The target is glycine cleavage system protein H from Crossiella.

Target sequence: MFVGHQTLRFTRDHTWVRLQGDTLRVGLTEVLTGGLTGLVEVGLPPLGGALHLLAPCGFLATRTWFGDLFTPAAGLVSERNELLFEDPGLVVRDPYESGWLFELRHTGDPLAGTLDGADYLELVSQVL

Starting nanobody, numbered sequentially along the chain: EVQLVESGGGLVQAGGSLRLSCVASGINLKNRRIAWYRQPPGNERDWVATIDDGDTEDADSVKGRFTVSRDNAKNTLYLQMNSLEPEDTATYYCWDGFVFIWGQGTLVTVSS

All structures and binding effects here come from computation, not measurement.

Are the binder edits Ile27 to Val, Glu57 to Asp, Gly97 to Tyr and Phe98 to Asn likely to strengthen binding?

Result: No, they probably weaken it greatly, and no reliable complex emerges. In CDR3, Phe98 lay against target Arg12, His14, Leu123, Val124 and Val127, a largely nonpolar patch that Asn may cover poorly, though any of the edits could be responsible. The starting design remains the incumbent, the best so far, on which each mutant is built until one beats it.

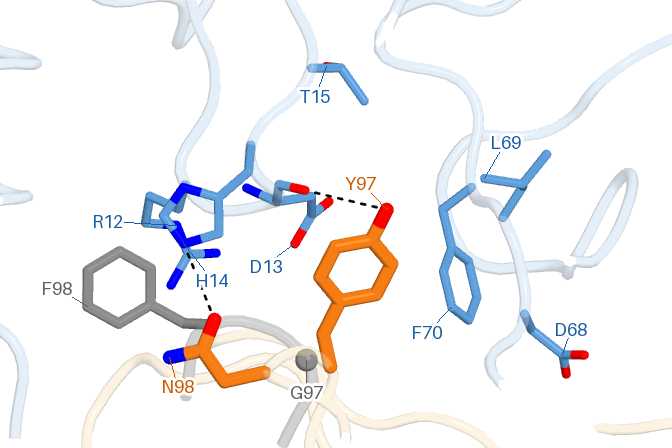
Phe98 to Asn and Gly97 to Tyr near target Arg12, Asp13 and His14, with old side chains gray, new ones orange and target residues blue. Here and below, any dashes link polar atoms that lie close in one sampled model; the description keeps to bonds found in a majority of the models.

With Arg33 to Val, Thr50 to Ile, Thr56 to Leu and Glu57 to Phe, how would the binder fare against the incumbent?

Result: Likely far worse, with no dependable placement. The edits remove both the salt bridge from Arg33 in CDR1 to target Asp13 and the hydroxyl of Thr50 in CDR2, which hydrogen-bonded to the backbone of target Leu54. Their effects cannot be separated.

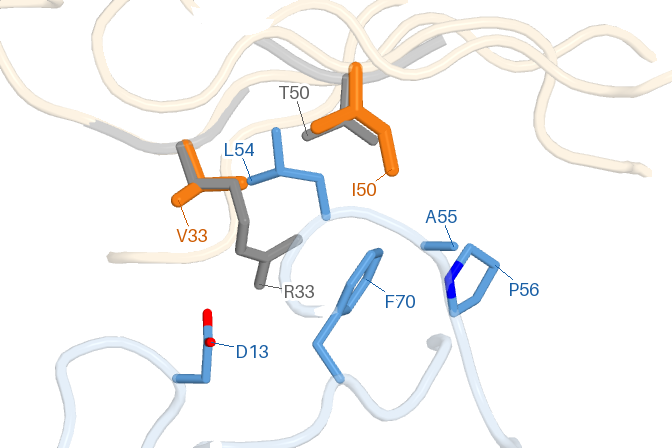
Arg33 to Val and Thr50 to Ile, overlaid on the earlier pose, near target Asp13, Leu54 and Phe70.

Is predicted binding lower or higher after Thr50 to Leu?

Result: Much lower. This edit alone leaves the model without a convincing complex. Thr50 both rests against target Leu54 and hydrogen-bonds to its backbone. Leu is bulkier and has no hydroxyl, suggesting that the site needs a small polar partner.

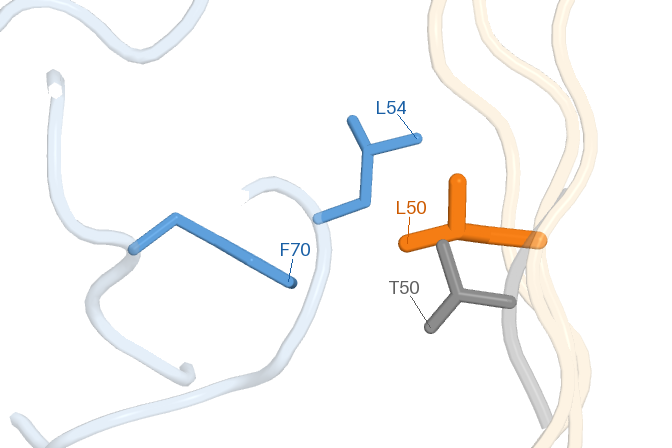
Thr50 to Leu beside target Leu54 and Phe70.

Is modelled binding lost with Thr50 to Pro, Asp52 to Gly, Phe98 to Tyr and Phe100 to Lys?

Result: Yes, it declines sharply, and the binder's position is uncertain. Pro cannot supply Thr50's hydrogen bond, Gly drops the side chain that met target Leu54, and Lys brings charge where Phe100 touched target His14 and Leu32. Any of these, or Tyr98, could contribute.

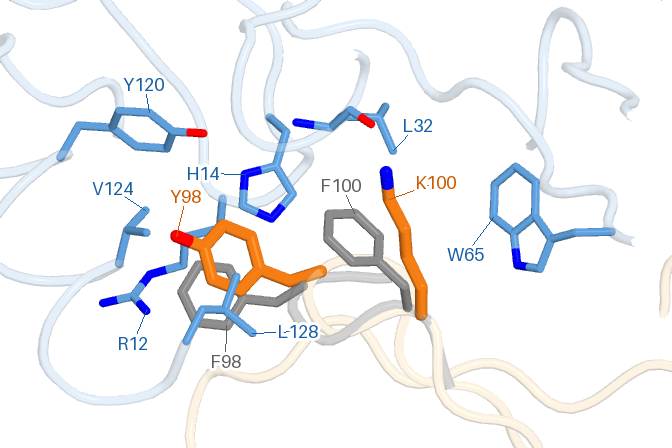
Phe98 to Tyr and Phe100 to Lys, overlaid on the earlier pose, near target His14, Leu32 and Val124.

Is the mutant with Thr50 to Tyr and Phe100 to Ile a predicted gain, loss or neutral change?

Result: A large loss, with no trustworthy pose. Tyr has a hydroxyl, but on a long ring that probably cannot reach the target Leu54 backbone as Thr does. The part played by Ile100 is unknown.

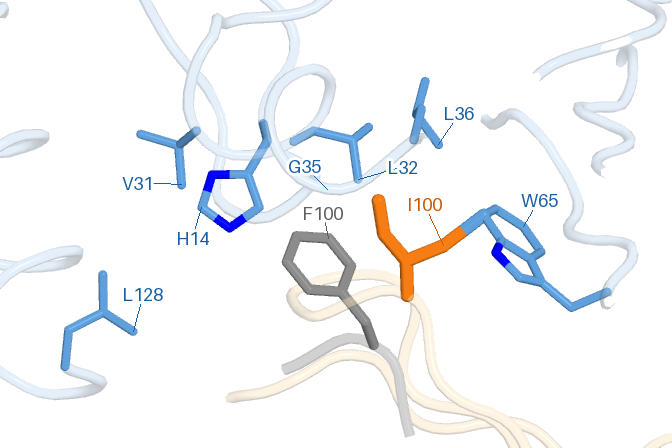
Phe100 to Ile near target His14, Leu32 and Trp65.

Is tighter or looser binding expected after Trp95 to Ile and Phe98 to Ser?

Result: Far looser, and the model cannot place the binder with confidence. Trp95 in CDR3 had no lasting target contact, whereas Phe98 covered target Leu123, Val124 and Val127. Small, polar Ser would plausibly leave that surface bare, although Ile95 may also matter.

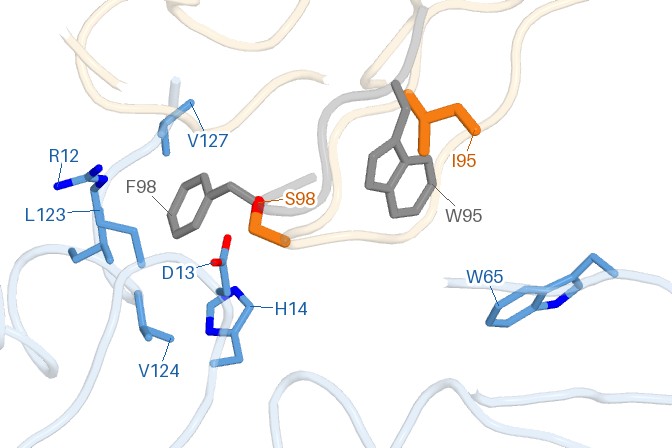
Phe98 to Ser and Trp95 to Ile near target His14, Trp65, Leu123 and Val127.

Are Arg32 to Lys and Phe98 to Leu likely to strengthen binding?

Result: No, they are probably neutral, so the incumbent stays. The pose moves: Leu98 meets target Asp13 instead of the old patch, binder Phe100 leaves target His14, and binder Arg33 gains target Leu54. Arg32 only brushed target Val127, and Lys has no steady partner. The gains and losses may balance.

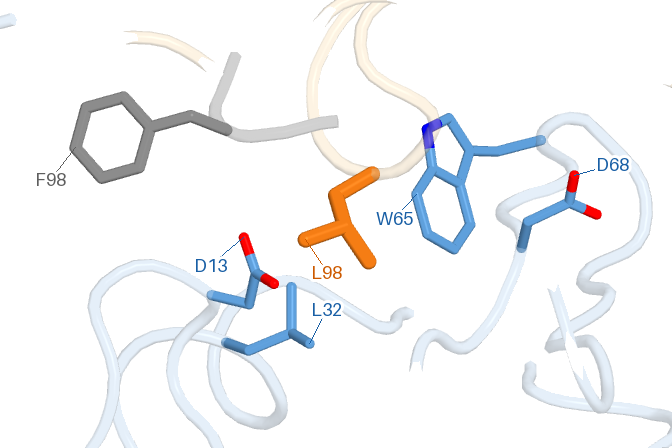
Phe98 to Leu, with the old binder overlaid on the new pose, near target Asp13, Leu32 and Trp65.

Were the binder to carry Asn31 to Tyr, Asp52 to Tyr, Phe98 to Trp and Val99 to Trp, how would it compare with the incumbent?

Result: Likely worse. The tyrosines find no new partners, and Trp99 trades target Leu128 for Val127. Trp98 keeps target Arg12 and Leu123 but loses the valines and the hydrogen bond from its own backbone to target His14. Binder Phe100 also leaves that histidine. Although binder Arg33 gains a hydrogen bond to the target Leu53 backbone, the larger rings seem to unseat CDR3.

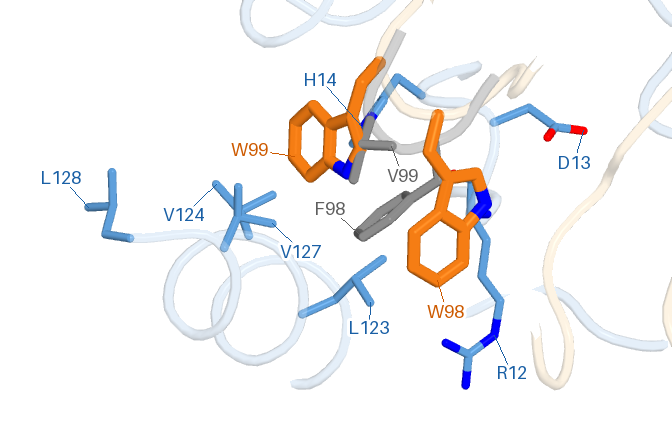
Phe98 to Trp and Val99 to Trp near target Arg12, His14, Leu123 and Val127.

Is computed binding lower or higher after Arg33 to Asn and Glu57 to Pro?

Result: Much lower. Asn33 hydrogen-bonds to target Arg12 but gives up the salt bridge with target Asp13 and the contact with target Phe70, perhaps because it is too short. Pro57 still touches target Leu54, though it could distort CDR2.

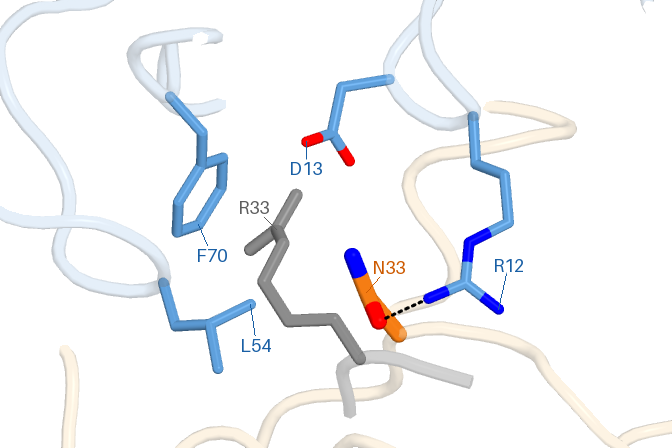
Arg33 to Asn near target Arg12, Asp13 and Phe70.

Is predicted binding lost with Val99 to Ile?

Result: No, it is preserved, and the incumbent stands. The slightly longer CDR3 side chain keeps target Leu128 and also reaches target Val127. The added contact brings no evident benefit.

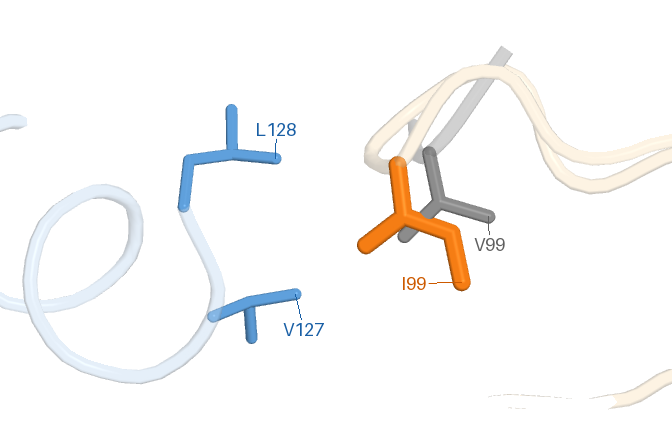
Val99 to Ile beside target Val127 and Leu128.

Does the model make Phe100 to Asn a gain, a loss or neutral?

Result: A loss. Phe100 lay on target His14 and Leu32, while Asn lets go of both and touches target Trp65 instead. An amide is probably a poor substitute for a hydrophobic group beside that leucine.

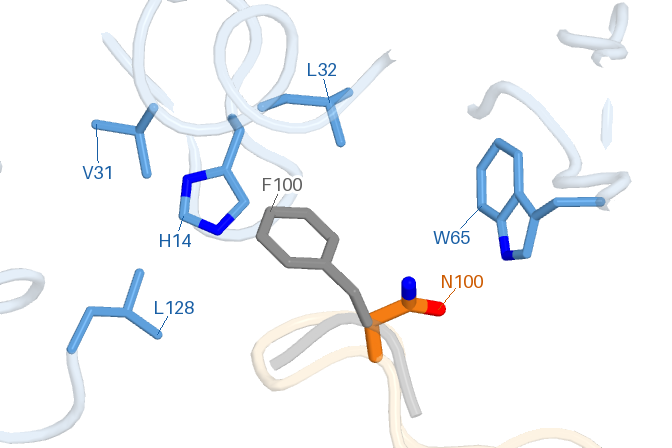
Phe100 to Asn near target His14, Leu32 and Trp65.

Is predicted binding tighter or looser after Trp95 to Met?

Result: Looser. Neither side chain holds a steady target contact here, yet binder Phe98 loses touch with target Val124. Trp95 may therefore act indirectly, bracing CDR3.

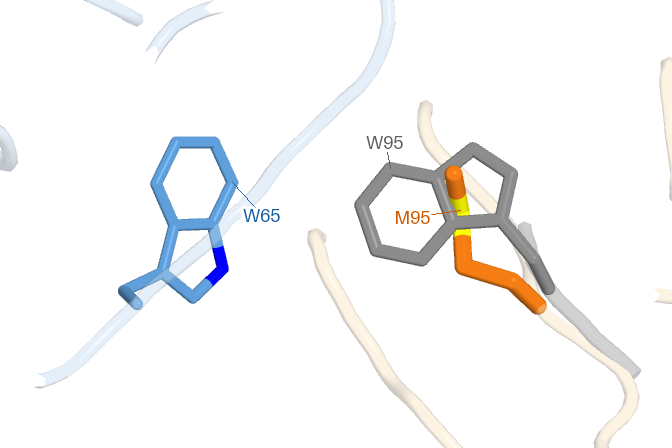
Trp95 to Met near target Trp65.

Are Gly54 to Asp and Phe98 to Leu likely to strengthen binding?

Result: No, they are probably neutral, and neither is kept. Binder position 54 in CDR2 stays clear of the target. Leu98 retains target Arg12, His14, Leu123 and Val127, along with the backbone hydrogen bond, and misses only target Val124. An aromatic ring appears unnecessary here.

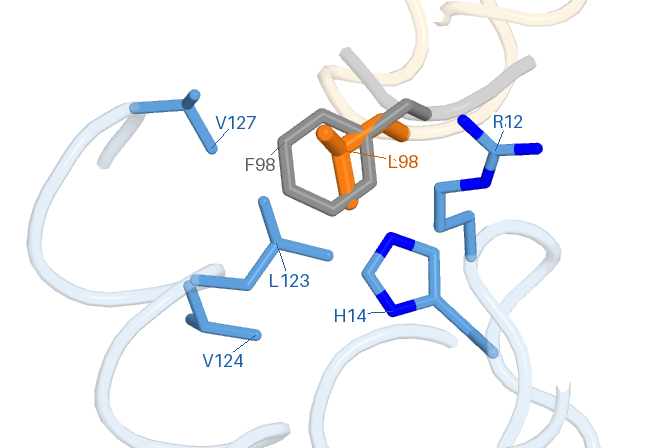
Phe98 to Leu among target Arg12, His14, Leu123, Val124 and Val127.

How would a binder carrying Asp55 to Asn fare against the incumbent?

Result: Likely on par, so the edit is dropped. Both residues only graze target Leu54 from CDR2, which suggests that the negative charge matters little at this edge.

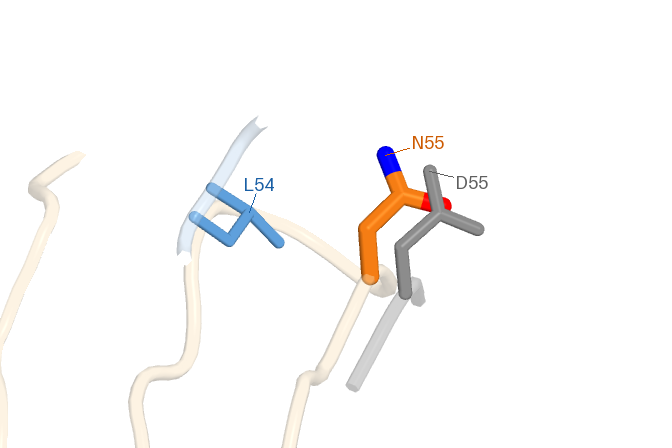
Asp55 to Asn near target Leu54.

Is modelled binding lower or higher after Arg33 to Met?

Result: Higher, and this mutant becomes the incumbent. Met gives up the salt bridge but still lies against target Asp13 and Phe70, while binder Phe98 loses target Arg12. A long, uncharged chain may fit beside the target's ring without the cost of stripping water from a charge. A salt bridge is not always worth keeping.

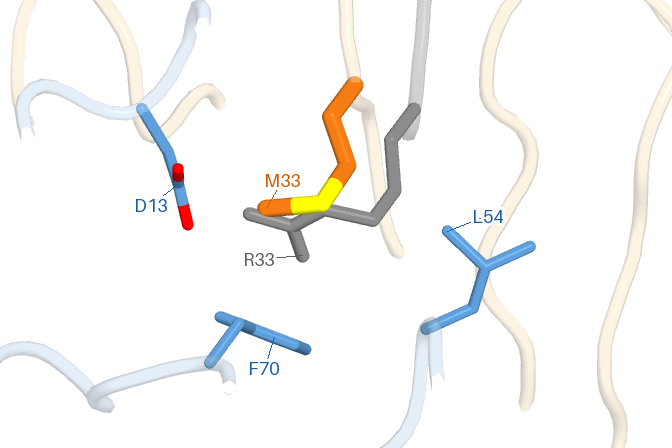
Arg33 to Met near target Asp13, Leu54 and Phe70.

Is computed binding lost with Trp95 to Ile, Phe98 to Asp, Val99 to Met and Phe100 to Asn?

Result: Yes, it falls steeply. In the incumbent, Trp95 touches target Trp65 and Gly67, whereas Ile95, like Met99, has no steady partner. Asp98 abandons the nonpolar patch and sits near target Asp13, where like charges probably repel. Asn100 keeps target Trp65 but loses target His14 and Leu32.

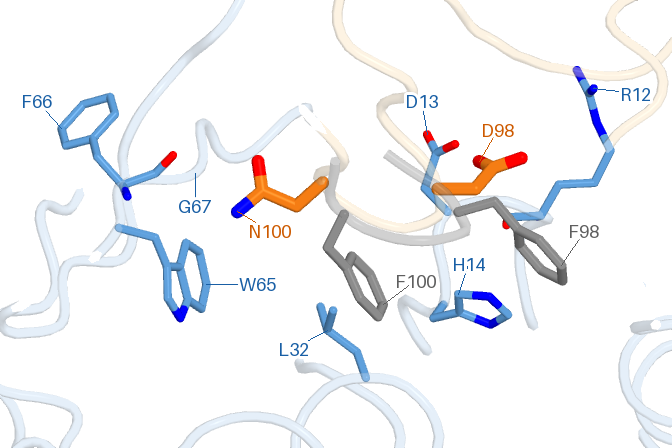
Phe98 to Asp and Phe100 to Asn near target Asp13, His14, Leu32 and Trp65.

Are Asp52 to Leu and Glu57 to Asn together a predicted gain, loss or neutral change?

Result: A gain, and both join Met33 in the incumbent. Leu52 settles against target Arg12 and Leu54, which Asp only skimmed. Asn57 keeps target Leu54 and adds a hydrogen bond to the target Leu53 backbone. Binder Asp53 and Phe98 also engage target Arg12, the former through a salt bridge, while binder Phe100 loses target Trp65 and binder Trp102 loses a hydrogen bond to the target Phe66 backbone. CDR2 seems to fit more closely, but neither edit can be credited alone.

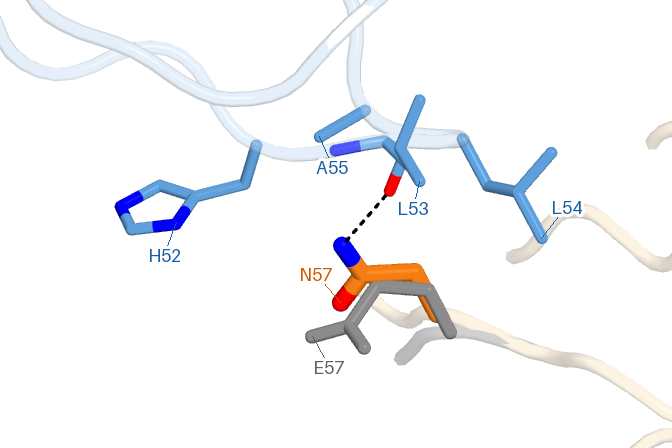
Glu57 to Asn beside target His52, Leu53, Leu54 and Ala55.

Is tighter or looser binding expected after Asp55 to Lys, Gly97 to Ala, Phe98 to Leu and Phe100 to Leu?

Result: Tighter, and all four enter the incumbent. Ala97 adds a methyl group against target Asp13, while Lys55 still only grazes target Leu54. Leu98 sheds target Tyr120 and Val124 but keeps its other contacts, and Leu100 holds target Leu32 without His14. Binder Met33 loses a contact with target Leu54. With so much given up, the contacts do not clearly explain the gain.

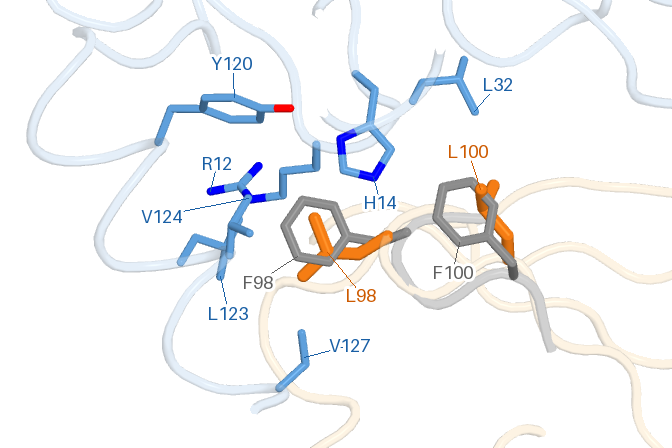
Phe98 to Leu and Phe100 to Leu near target His14, Leu32, Leu123 and Val127.

Are Thr50 to Gly and Leu98 to Asn likely to strengthen binding?

Result: No, they probably weaken it severely, leaving no reliable complex. Gly cannot make Thr50's side-chain hydrogen bond to target Leu54, and Asn brings a polar group where Leu98 met target Leu123 and Val127. Either could be responsible, and the incumbent stays.

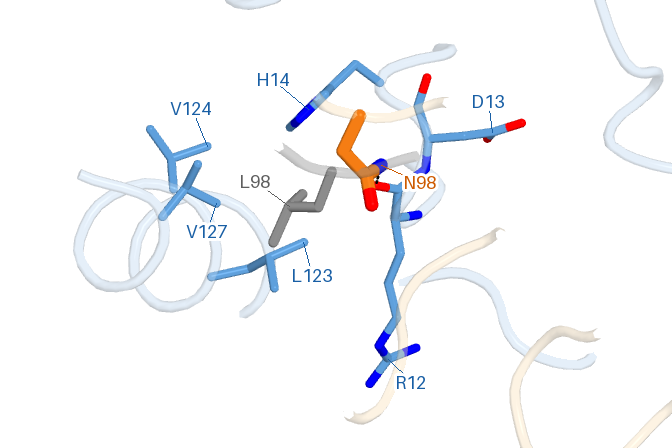
Leu98 to Asn near target Arg12, His14, Leu123 and Val127.

The best design overall carries Met33, Leu52, Lys55, Asn57, Ala97, Leu98 and Leu100. It is predicted to bind far better than the start, with a confidently modelled interface.

Final sequence: EVQLVESGGGLVQAGGSLRLSCVASGINLKNRMIAWYRQPPGNERDWVATILDGKTNDADSVKGRFTVSRDNAKNTLYLQMNSLEPEDTATYYCWDALVLIWGQGTLVTVSS

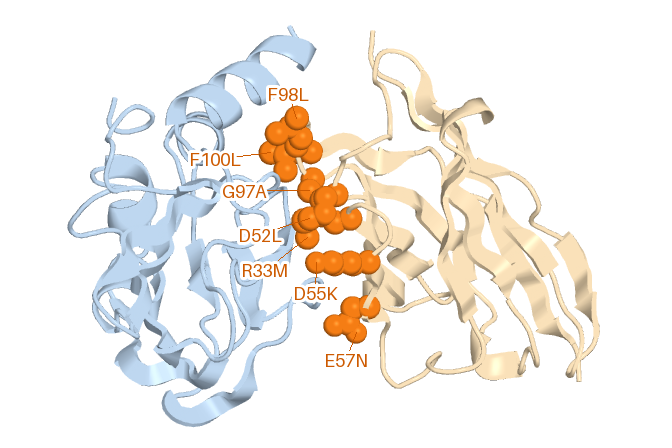
The whole final complex, with the target pale blue, the binder pale orange and side chains that differ from the start as orange spheres.

Against this target, the predictions favor a CDR2 that fits closely around target Leu54. Binder Thr50 supplies a small hydrogen-bonding side chain, and every mutant replacing it fares far worse. Hydrophobic Leu52 and polar Asn57 help as a pair, with binder Asp53 forming a salt bridge to target Arg12. At binder position 33, long, uncharged Met is preferred to Arg against target Asp13 and Phe70. Framework Tyr37 on target Asp68 and framework Trp47 on target Ala55 and Pro56 persist, though neither was varied.

In CDR3, the predictions favor keeping Trp95, which finally rests on target Phe70, and small Ala97 fits beside target Asp13. Binder positions 98 and 100 suit Leu or Phe, the first covering target His14, Leu123 and Val127 and the second target Leu32, while position 99 accepts Val or Ile. They argue against Asn at 100 and, less directly because other edits came along, against polar, acidic or oversized side chains at 98.